Student: The target is a DUF5348 domain-containing protein from Eubacteriales, possibly just one domain of it, and the binder is a nanobody, a single antibody domain.
Target sequence: MITGVLKTGSGSDIYITGDNSPNNISIRSGQYLYLAVRDCWIPVIIRYSPQTGDWVFQNLENINVNGQKVMLKS
Starting binder sequence: QVQLQESGGGLVQAGGSLRLSCAASGSISSVNFVTWYRQAPGKQREWVATMNSRGSTNYASSVEGRFTLSRDNAKNTVYLQMNSLKPEDTAVYYCNLERRFRLYWGQGTQVTVSS

This is the structural model for those sequences.
Amino acid sequence: MITGVLKTGSGSDIYITGDNSPNNISIRSGQYLYLAVRDCWIPVIIRYSPQTGDWVFQNLENINVNGQKVMLKS
Amino acid sequence: QVQLQESGGGLVQAGGSLRLSCAASGSISSVNFVTWYRQAPGKQREWVATMNSRGSTNYASSVEGRFTLSRDNAKNTVYLQMNSLKPEDTAVYYCNLERRFRLYWGQGTQVTVSS
């Protein structure tokens, strides 16, 4: 289990700056994640949208992914 | 593959109650997360309530104490009981289930609360 904050990079780069990992974790389109809301986690899929040039949570496309607290679980 | 169908929406006066249903086309006994979202016209979709894999429930502060999540595995159905409804609860409500790292969405059901 890795927790951290999503950061968008240049171009189509995105990664997690892990709370409990010394290295950033690269994220691919279609990656399954958990998004922090209030005091719980909700499951989401992150995707790159070539139409907007932005990363989005699938079916929650109005949320700005940059800066969101997330968890990666195997 | 799981397909979801929401139902139970409709028009209700403020102070009233509705129960939303989310019927799954397959077994939900292995569903790890149940989440409801809502989206009012011209607004962002917002999180409403989640039941996690241990059955623990969490609610958005705007609905806490008024809404209750439950599930009935025998009927492959998830419920959102909505009490003390307010006009600001007016929205399309979406059911979302997670099973084995896959997310399944329903089409949404309209809830309209009149003053």
What does the site look like?

Tutor: It is mostly a greasy, aromatic patch on the target's strands: Y32, Y34, V37, C40, W41, I42, P43 and I45. Around it lie loop residues R38, N59, L60, E61, N62 and I63, which add polar groups and one positive charge. Numbers simply count along each chain, so they differ from the usual antibody schemes.

The binder's CDR3 loop covers one side: E98 hydrogen-bonds to target Y32, F101 packs against Y32, and L103 reaches Y32, P43 and I45. F33 in CDR1 lies on Y34 and P43. In and around CDR2, T50 touches I42, N58 touches C40, and the backbone of Y59 hydrogen-bonds to R38. The framework helps too: W47 covers V37, R38 and I42, while E64 forms a salt bridge with R38. All of this, structures and binding outcomes alike, is computed; nothing here has been measured.

Student: Take T35V+F101V. T35, in CDR1, only just reaches target I42 and P43, while F101 in CDR3 packs against Y32. Is this a neutral change as far as binding goes?

Tutor: No, it's predicted to be detrimental, so the parent stays. V35 now packs on P43, V101 still meets Y32, and E98 even gains a hydrogen bond to Y34. One possible reason is that valine offers Y32 less surface than phenylalanine does, but the mutations came together, so neither can be blamed alone.

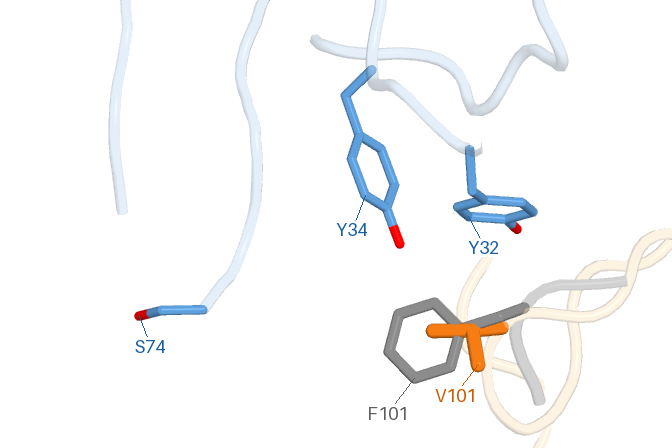
Close-up of F101V near target residues Y32, Y34 and S74, with the old side chain in gray, the new one in orange and the target's residues in blue. The close-ups each come from a single predicted structure, whose polar contacts are dashed; some don't hold up in repeat predictions, and the text doesn't count them.

Student: Next is F33L+E98D. F33 sits on target Y34 and P43; E98 hydrogen-bonds to Y32 and also packs on Y32 and P43. Is this mutant a stronger binder?

Tutor: No, the model expects a weaker binder, and the parent is kept. Yet L33 touches the same two residues, and D98 hydrogen-bonds to both Y32 and Y34. On contacts alone the mutant looks at least as good, so they don't explain the drop.

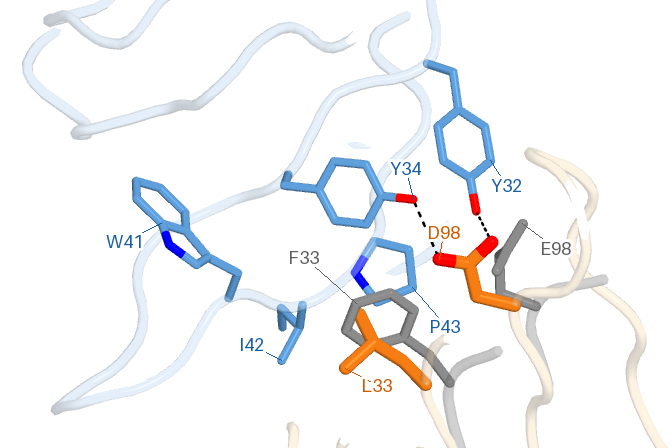
Close-up of E98D and F33L beside target residues Y32, Y34, W41, I42 and P43.

Student: What about N58I+L103I? N58, in CDR2, touches target C40, and L103 in CDR3 packs on Y32, P43 and I45. Which direction does binding move?

Tutor: Downward, and by a large margin in the prediction. The parent stays. The model can't settle on a dependable placement for this mutant, so there are no new contacts to interpret. I103 is as greasy as leucine but branches differently, and I58 puts a bulky greasy group where a polar one was. Either misfit could matter; this pair can't say which.

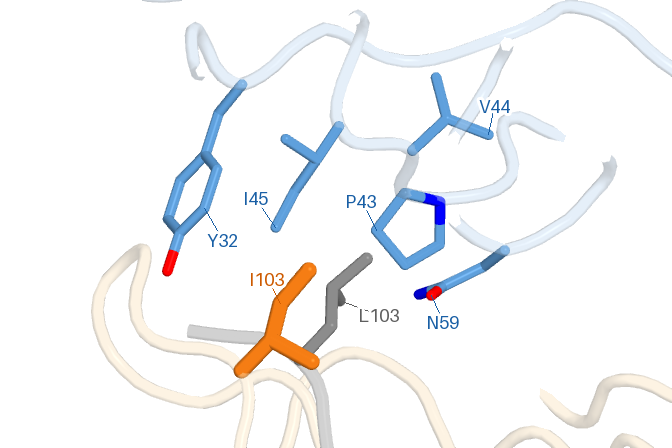
Close-up of L103I with target residues Y32, P43, V44, I45 and N59.

Student: Now N58L+F101V. The old residues are N58 on target C40 and F101 on Y32. Does the binder become less sticky toward the target?

Tutor: Yes, much less sticky by the model's estimate, and the parent is unchanged. Again the predicted placement is too uncertain to read. L58 is another large greasy side chain at position 58, which hints that bulk is unwelcome near C40, though V101 may share the blame.

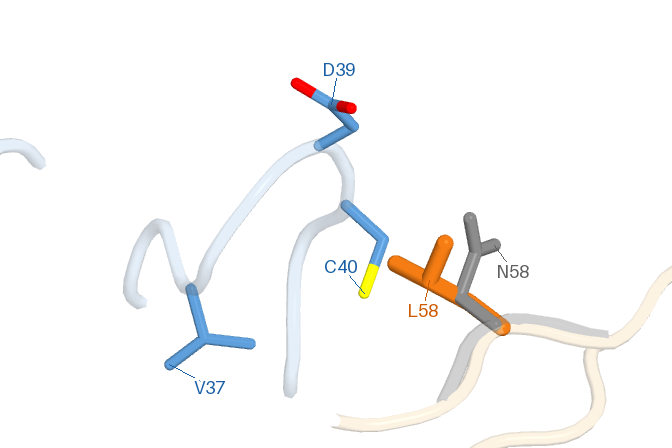
Close-up of N58L, laid onto the parent's pose, near target residues V37, D39 and C40.

Student: Consider F101M+L103Y, both in CDR3. F101 meets target Y32, and L103 meets Y32, P43 and I45. Is this mutant a gain or a loss for binding?

Tutor: Seemingly a loss, and a large one in the prediction, so the parent carries on. No trustworthy arrangement comes out, which leaves the new contacts unknown. Tyrosine is larger and more polar than leucine, so Y103 may not fit the space beside P43 and I45. That is only an inference, since M101 changed too.

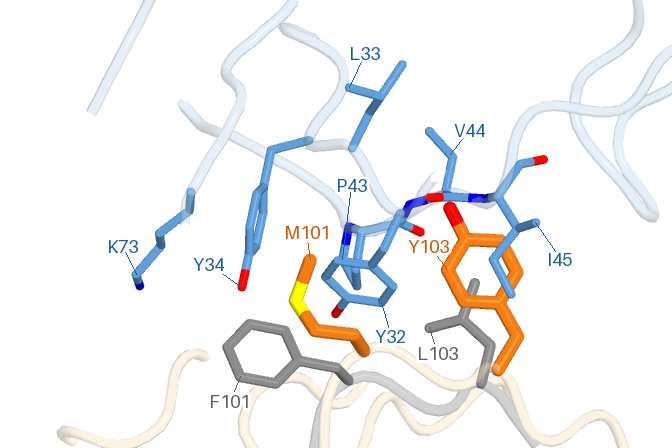
Close-up of L103Y and F101M, laid onto the parent's pose, with target residues including Y32, Y34, P43 and I45.

Student: Suppose position 101 keeps an aromatic ring: F101Y+L103Y. The contacts at stake are the same, Y32 for F101 and Y32, P43 and I45 for L103. Does this leave the affinity intact?

Tutor: No, predicted affinity drops sharply, and the parent remains. The modelled pose is once more unreliable. Y101 keeps the ring, yet the mutant fares as badly as the last one. The shared mutation is L103Y, which makes it the likelier culprit without proving it.

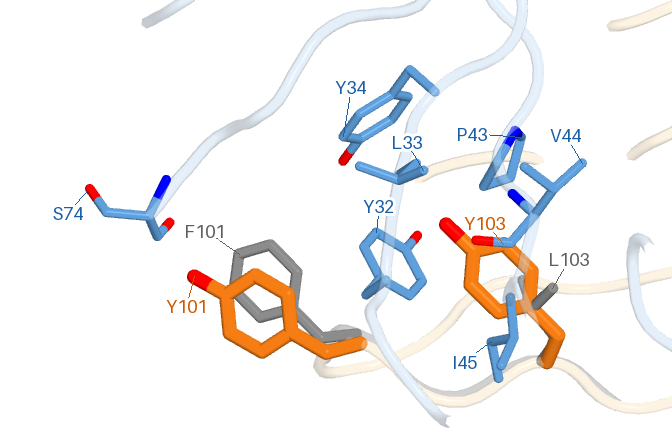
Close-up of L103Y and F101Y, laid onto the parent's pose, with target residues including Y32, Y34, P43 and I45.

Student: And going smaller, with F101G+L103A? That trims the side chain on target Y32 and the one spanning Y32, P43 and I45. Is it neutral for binding?

Tutor: No, it's strongly detrimental according to the model, and the parent holds. The mutant has no well-defined placement. Glycine has no side chain and alanine has a tiny one, so the likely problem is lost greasy surface over the target's patch.

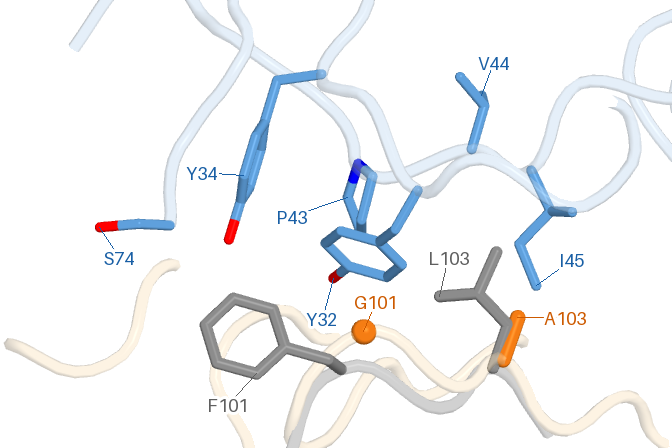
Close-up of L103A and F101G, laid onto the parent's pose, with target residues including Y32, Y34, P43 and I45.

Student: Then E98M+L103M. E98 hydrogen-bonds to target Y32 and packs on Y32 and P43, while L103 covers Y32, P43 and I45. Is this mutant a stronger binder?

Tutor: No, it's predicted to be a far weaker one, so the parent stays put. The model gives no firm pose to inspect. Methionine has neither the charge nor the hydrogen-bonding ability of glutamate, so losing the link to Y32 is a plausible cause, with L103M as a possible accomplice.

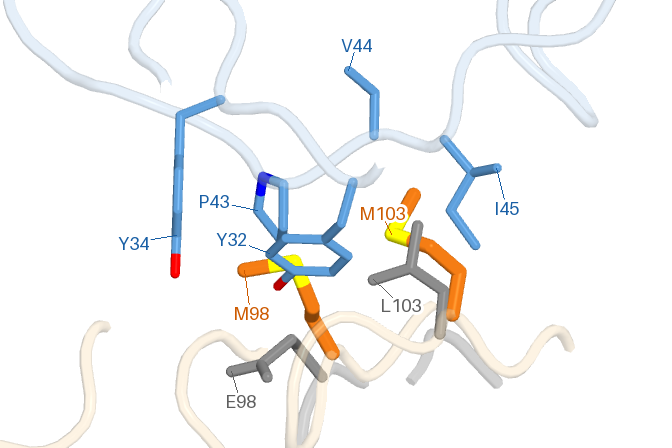
Close-up of L103M and E98M, laid onto the parent's pose, beside target residues Y32, Y34, P43, V44 and I45.

Student: How about F33Y+F101L? F33 lies on target Y34 and P43, and F101 on Y32. Which direction does binding move?

Tutor: Nowhere; the prediction stays flat, and the parent is retained. Y33 still packs on Y34 and P43, and L101 still packs on Y32. Both replacements remain sizeable and largely greasy, which may be why little changes.

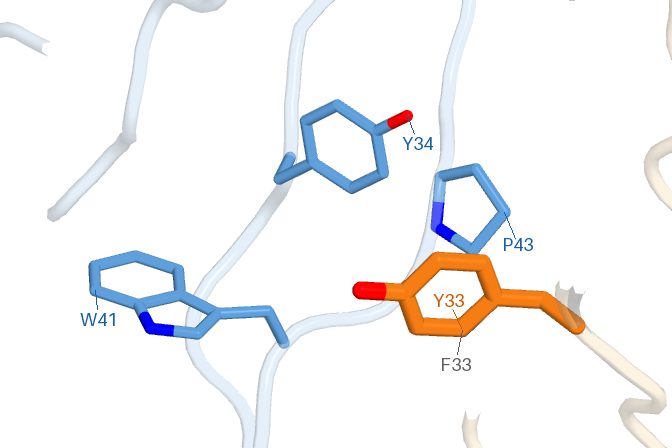
Close-up of F33Y near target residues Y34, W41 and P43.

Student: Now F33T+N58A. F33 packs on target Y34 and P43, and N58 touches C40. Does the binder become less sticky?

Tutor: No, it becomes stickier in the model's view, and this mutant is the new parent. T33 keeps only P43, and A58 still touches C40. Meanwhile E98 adds a hydrogen bond and packing on Y34. Both new side chains are smaller, so relief from crowding is a reasonable guess, but the pair doesn't show which mutation helps.

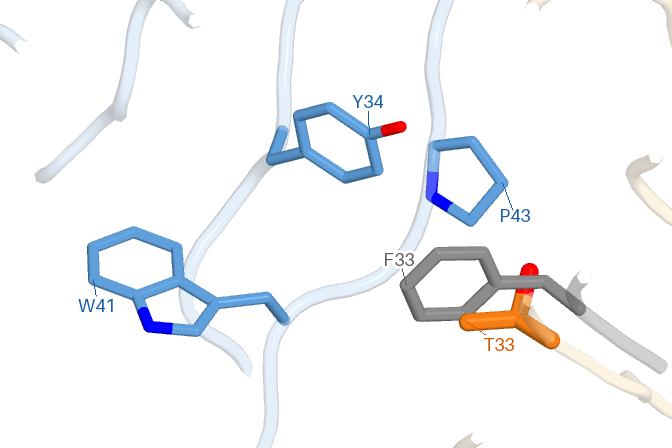
Close-up of F33T near target residues Y34, W41 and P43.

Student: From that parent, try Y59F+F101Y. The backbone of Y59, in CDR2, hydrogen-bonds to target R38, and F101 now packs on Y32, Y34 and K73. Is this a gain or a loss?

Tutor: Seemingly neither; the model calls it a wash, and the parent stays. F59 keeps the bond to R38, as expected when the backbone makes it and not the side chain. Y101 still packs on Y32 and Y34 but no longer on K73.

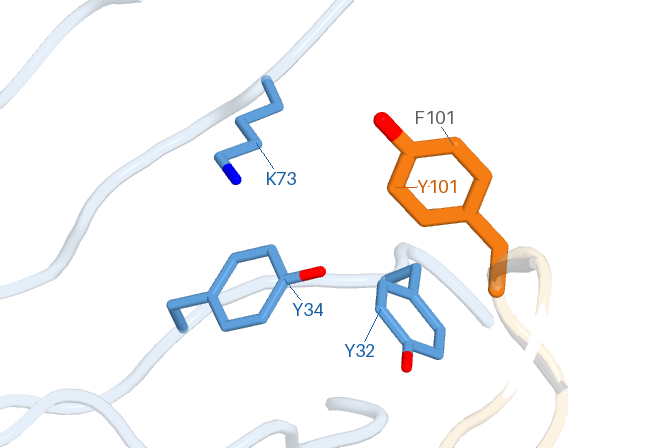
Close-up of F101Y with target residues Y32, Y34 and K73.

Student: What of T50L+F101R? T50, in CDR2, touches target C40 and I42, and F101 covers Y32, Y34 and K73. Is affinity left intact?

Tutor: No, predicted affinity falls steeply, and the parent is kept. L50 holds on to C40 and I42, and Y37 newly packs on I42, but R101 keeps only Y32. Arginine and target K73 are both positively charged, so repulsion there is a likely cost. L50 can't be cleared, though.

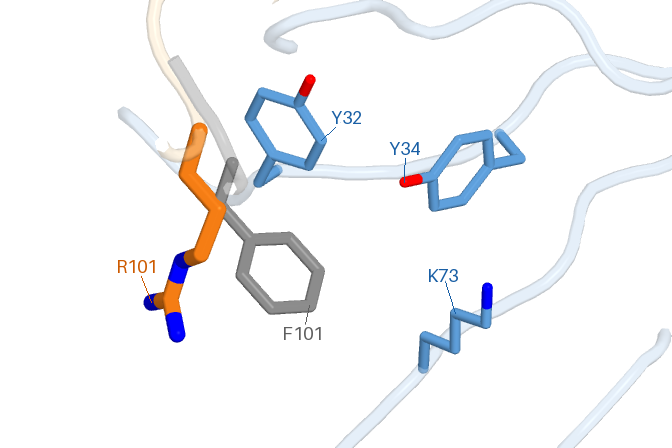
Close-up of F101R with target residues Y32, Y34 and K73.

Student: Consider A58V+L103W. A58 touches target C40, and L103 packs on Y32, P43 and I45. Is this one neutral?

Tutor: No, it's heavily detrimental by prediction, so the parent doesn't change. The placement is too unsure to give contacts. Both side chains grow, and tryptophan is much larger than leucine, so overcrowding is the simplest guess.

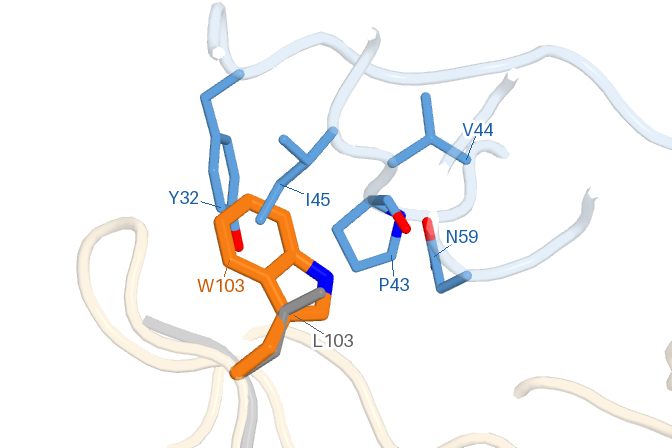
Close-up of L103W, laid onto the parent's pose, with target residues Y32, P43, V44, I45 and N59.

Student: Next, T50P+F101M. T50 touches target C40 and I42; F101 packs on Y32, Y34 and K73. Is the mutant a stronger binder?

Tutor: Yes, the model expects a stronger one, and it becomes the parent. P50 keeps C40 and I42, M101 narrows to Y32, and A58 now also packs on R38. Proline is rigid, so it may steady CDR2, but M101 arrived with it and the credit can't be divided.

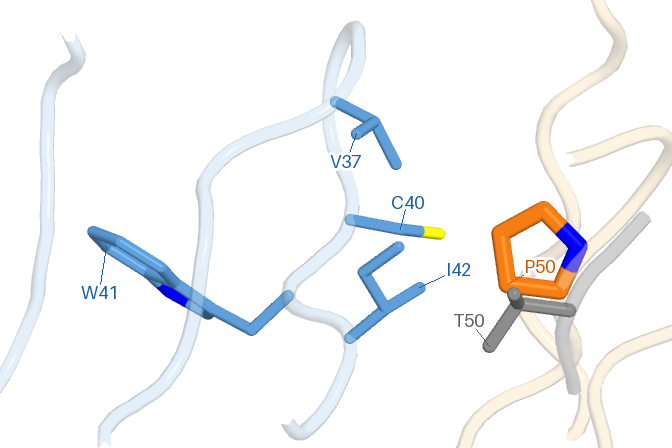
Close-up of T50P near target residues V37, C40, W41 and I42.

Student: Now N32D+S56F. N32, in CDR1, just grazes target Y34, and S56, in CDR2, just grazes C40. Which direction does binding move?

Tutor: Upward, in the prediction, so this mutant is the new parent. The contacts don't say why: D32 has no steady partner on the target, F56 is still only at the edge of C40, and Y37 even loses a hydrogen bond to target N59.

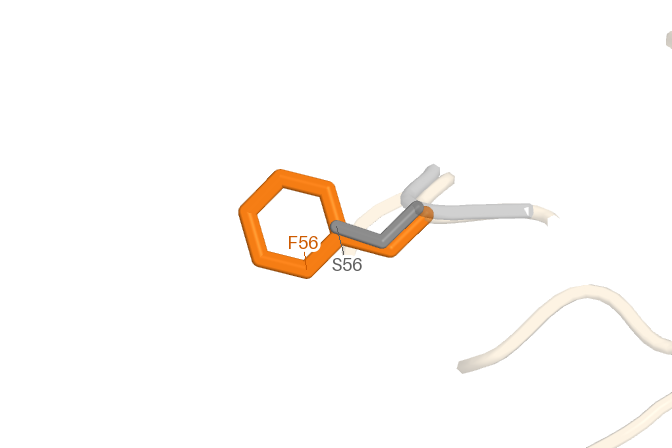
Close-up of S56F, with no target residue close enough to be drawn.

Student: What about P50T+M101L? P50 packs on target C40 and I42, and M101 on Y32. Does the binder become less sticky?

Tutor: Yes, less sticky as modelled, and the parent stays. That happens although T50 keeps both contacts, L101 adds Y34, and Y37 regains its hydrogen bond to N59. Losing proline's rigidity would fit the drop, but M101L is also involved.

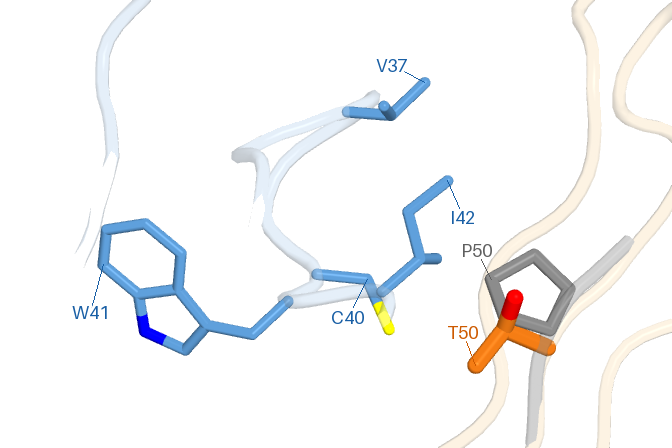
Close-up of P50T near target residues V37, C40, W41 and I42.

Student: And A58V+E98S? A58 packs on target R38 and C40, while E98 hydrogen-bonds to Y32 and Y34 and packs on both, plus P43. Is it a gain or a loss?

Tutor: Seemingly a loss, by the model's reckoning, and the parent stands. S98 keeps only P43, V58 trades R38 for D39 while holding C40, and L103 loses Y32. D32 picks up a hydrogen bond and packing on Y34, and Y37 bonds to N59 again, but this doesn't make up the difference. Serine is short and uncharged, so it probably can't replace glutamate here.

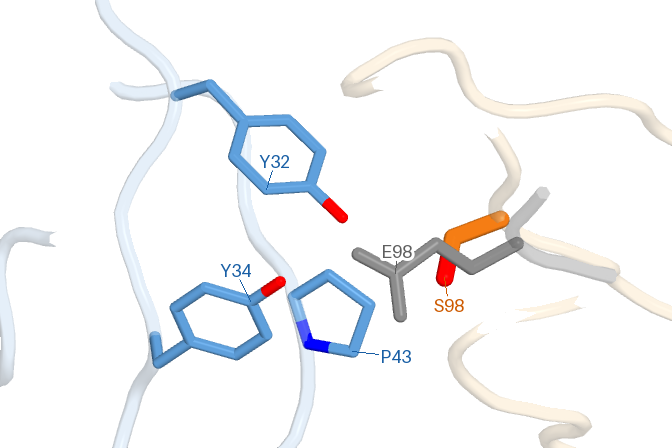
Close-up of E98S with target residues Y32, Y34 and P43.

Student: So which design comes out on top?

Tutor: The last parent, which carries N32D, F33T, T50P, S56F, N58A and F101M. It is predicted to bind far better than the starting design, with a confidently modelled interface.
Final binder sequence: QVQLQESGGGLVQAGGSLRLSCAASGSISSVDTVTWYRQAPGKQREWVAPMNSRGFTAYASSVEGRFTLSRDNAKNTVYLQMNSLKPEDTAVYYCNLERRMRLYWGQGTQVTVSS

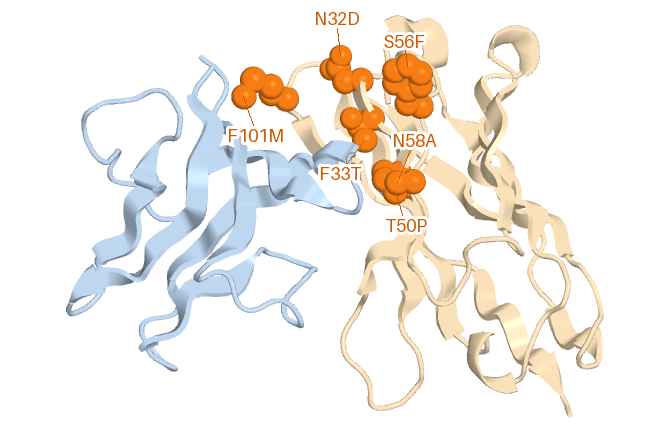
The whole final complex, with the target in pale blue, the binder in pale orange and the side chains that differ from the start as orange spheres.

Student: What, then, does this target want from a binder?

Tutor: The predictions favor a greasy CDR3 with one well-placed acid. Keep L103 on Y32, P43 and I45: every mutant that replaces it, with isoleucine, methionine, alanine, tyrosine or tryptophan, falls far behind, though always with a second mutation. Keep E98 facing Y32 and Y34, since aspartate, serine and methionine all appear in losing pairs.

Position 101 is more forgiving. It wants a sizeable, mainly greasy side chain for Y32: methionine is in the best design, and leucine and tyrosine each appear in a neutral pair. Valine, glycine and arginine appear only in losing ones, and a positive charge near K73 looks especially risky.

At position 58, small seems best. Alanine sits well by C40 and R38, while valine, leucine and isoleucine occur only in mutants that lose. Proline is favored at 50, and threonine is accepted at 33, where an aromatic ring isn't essential. Both readings rest on paired mutations. D32 and F56 come with a gain that their contacts don't explain, so they make a weak general rule.

Finally, keep the surrounding anchors: W47 over V37, R38, I42 and L60, the E64 salt bridge to R38, and the Y59 backbone bond to R38. W47 and E64 were never mutated, so their value is inferred from the modelled contacts alone.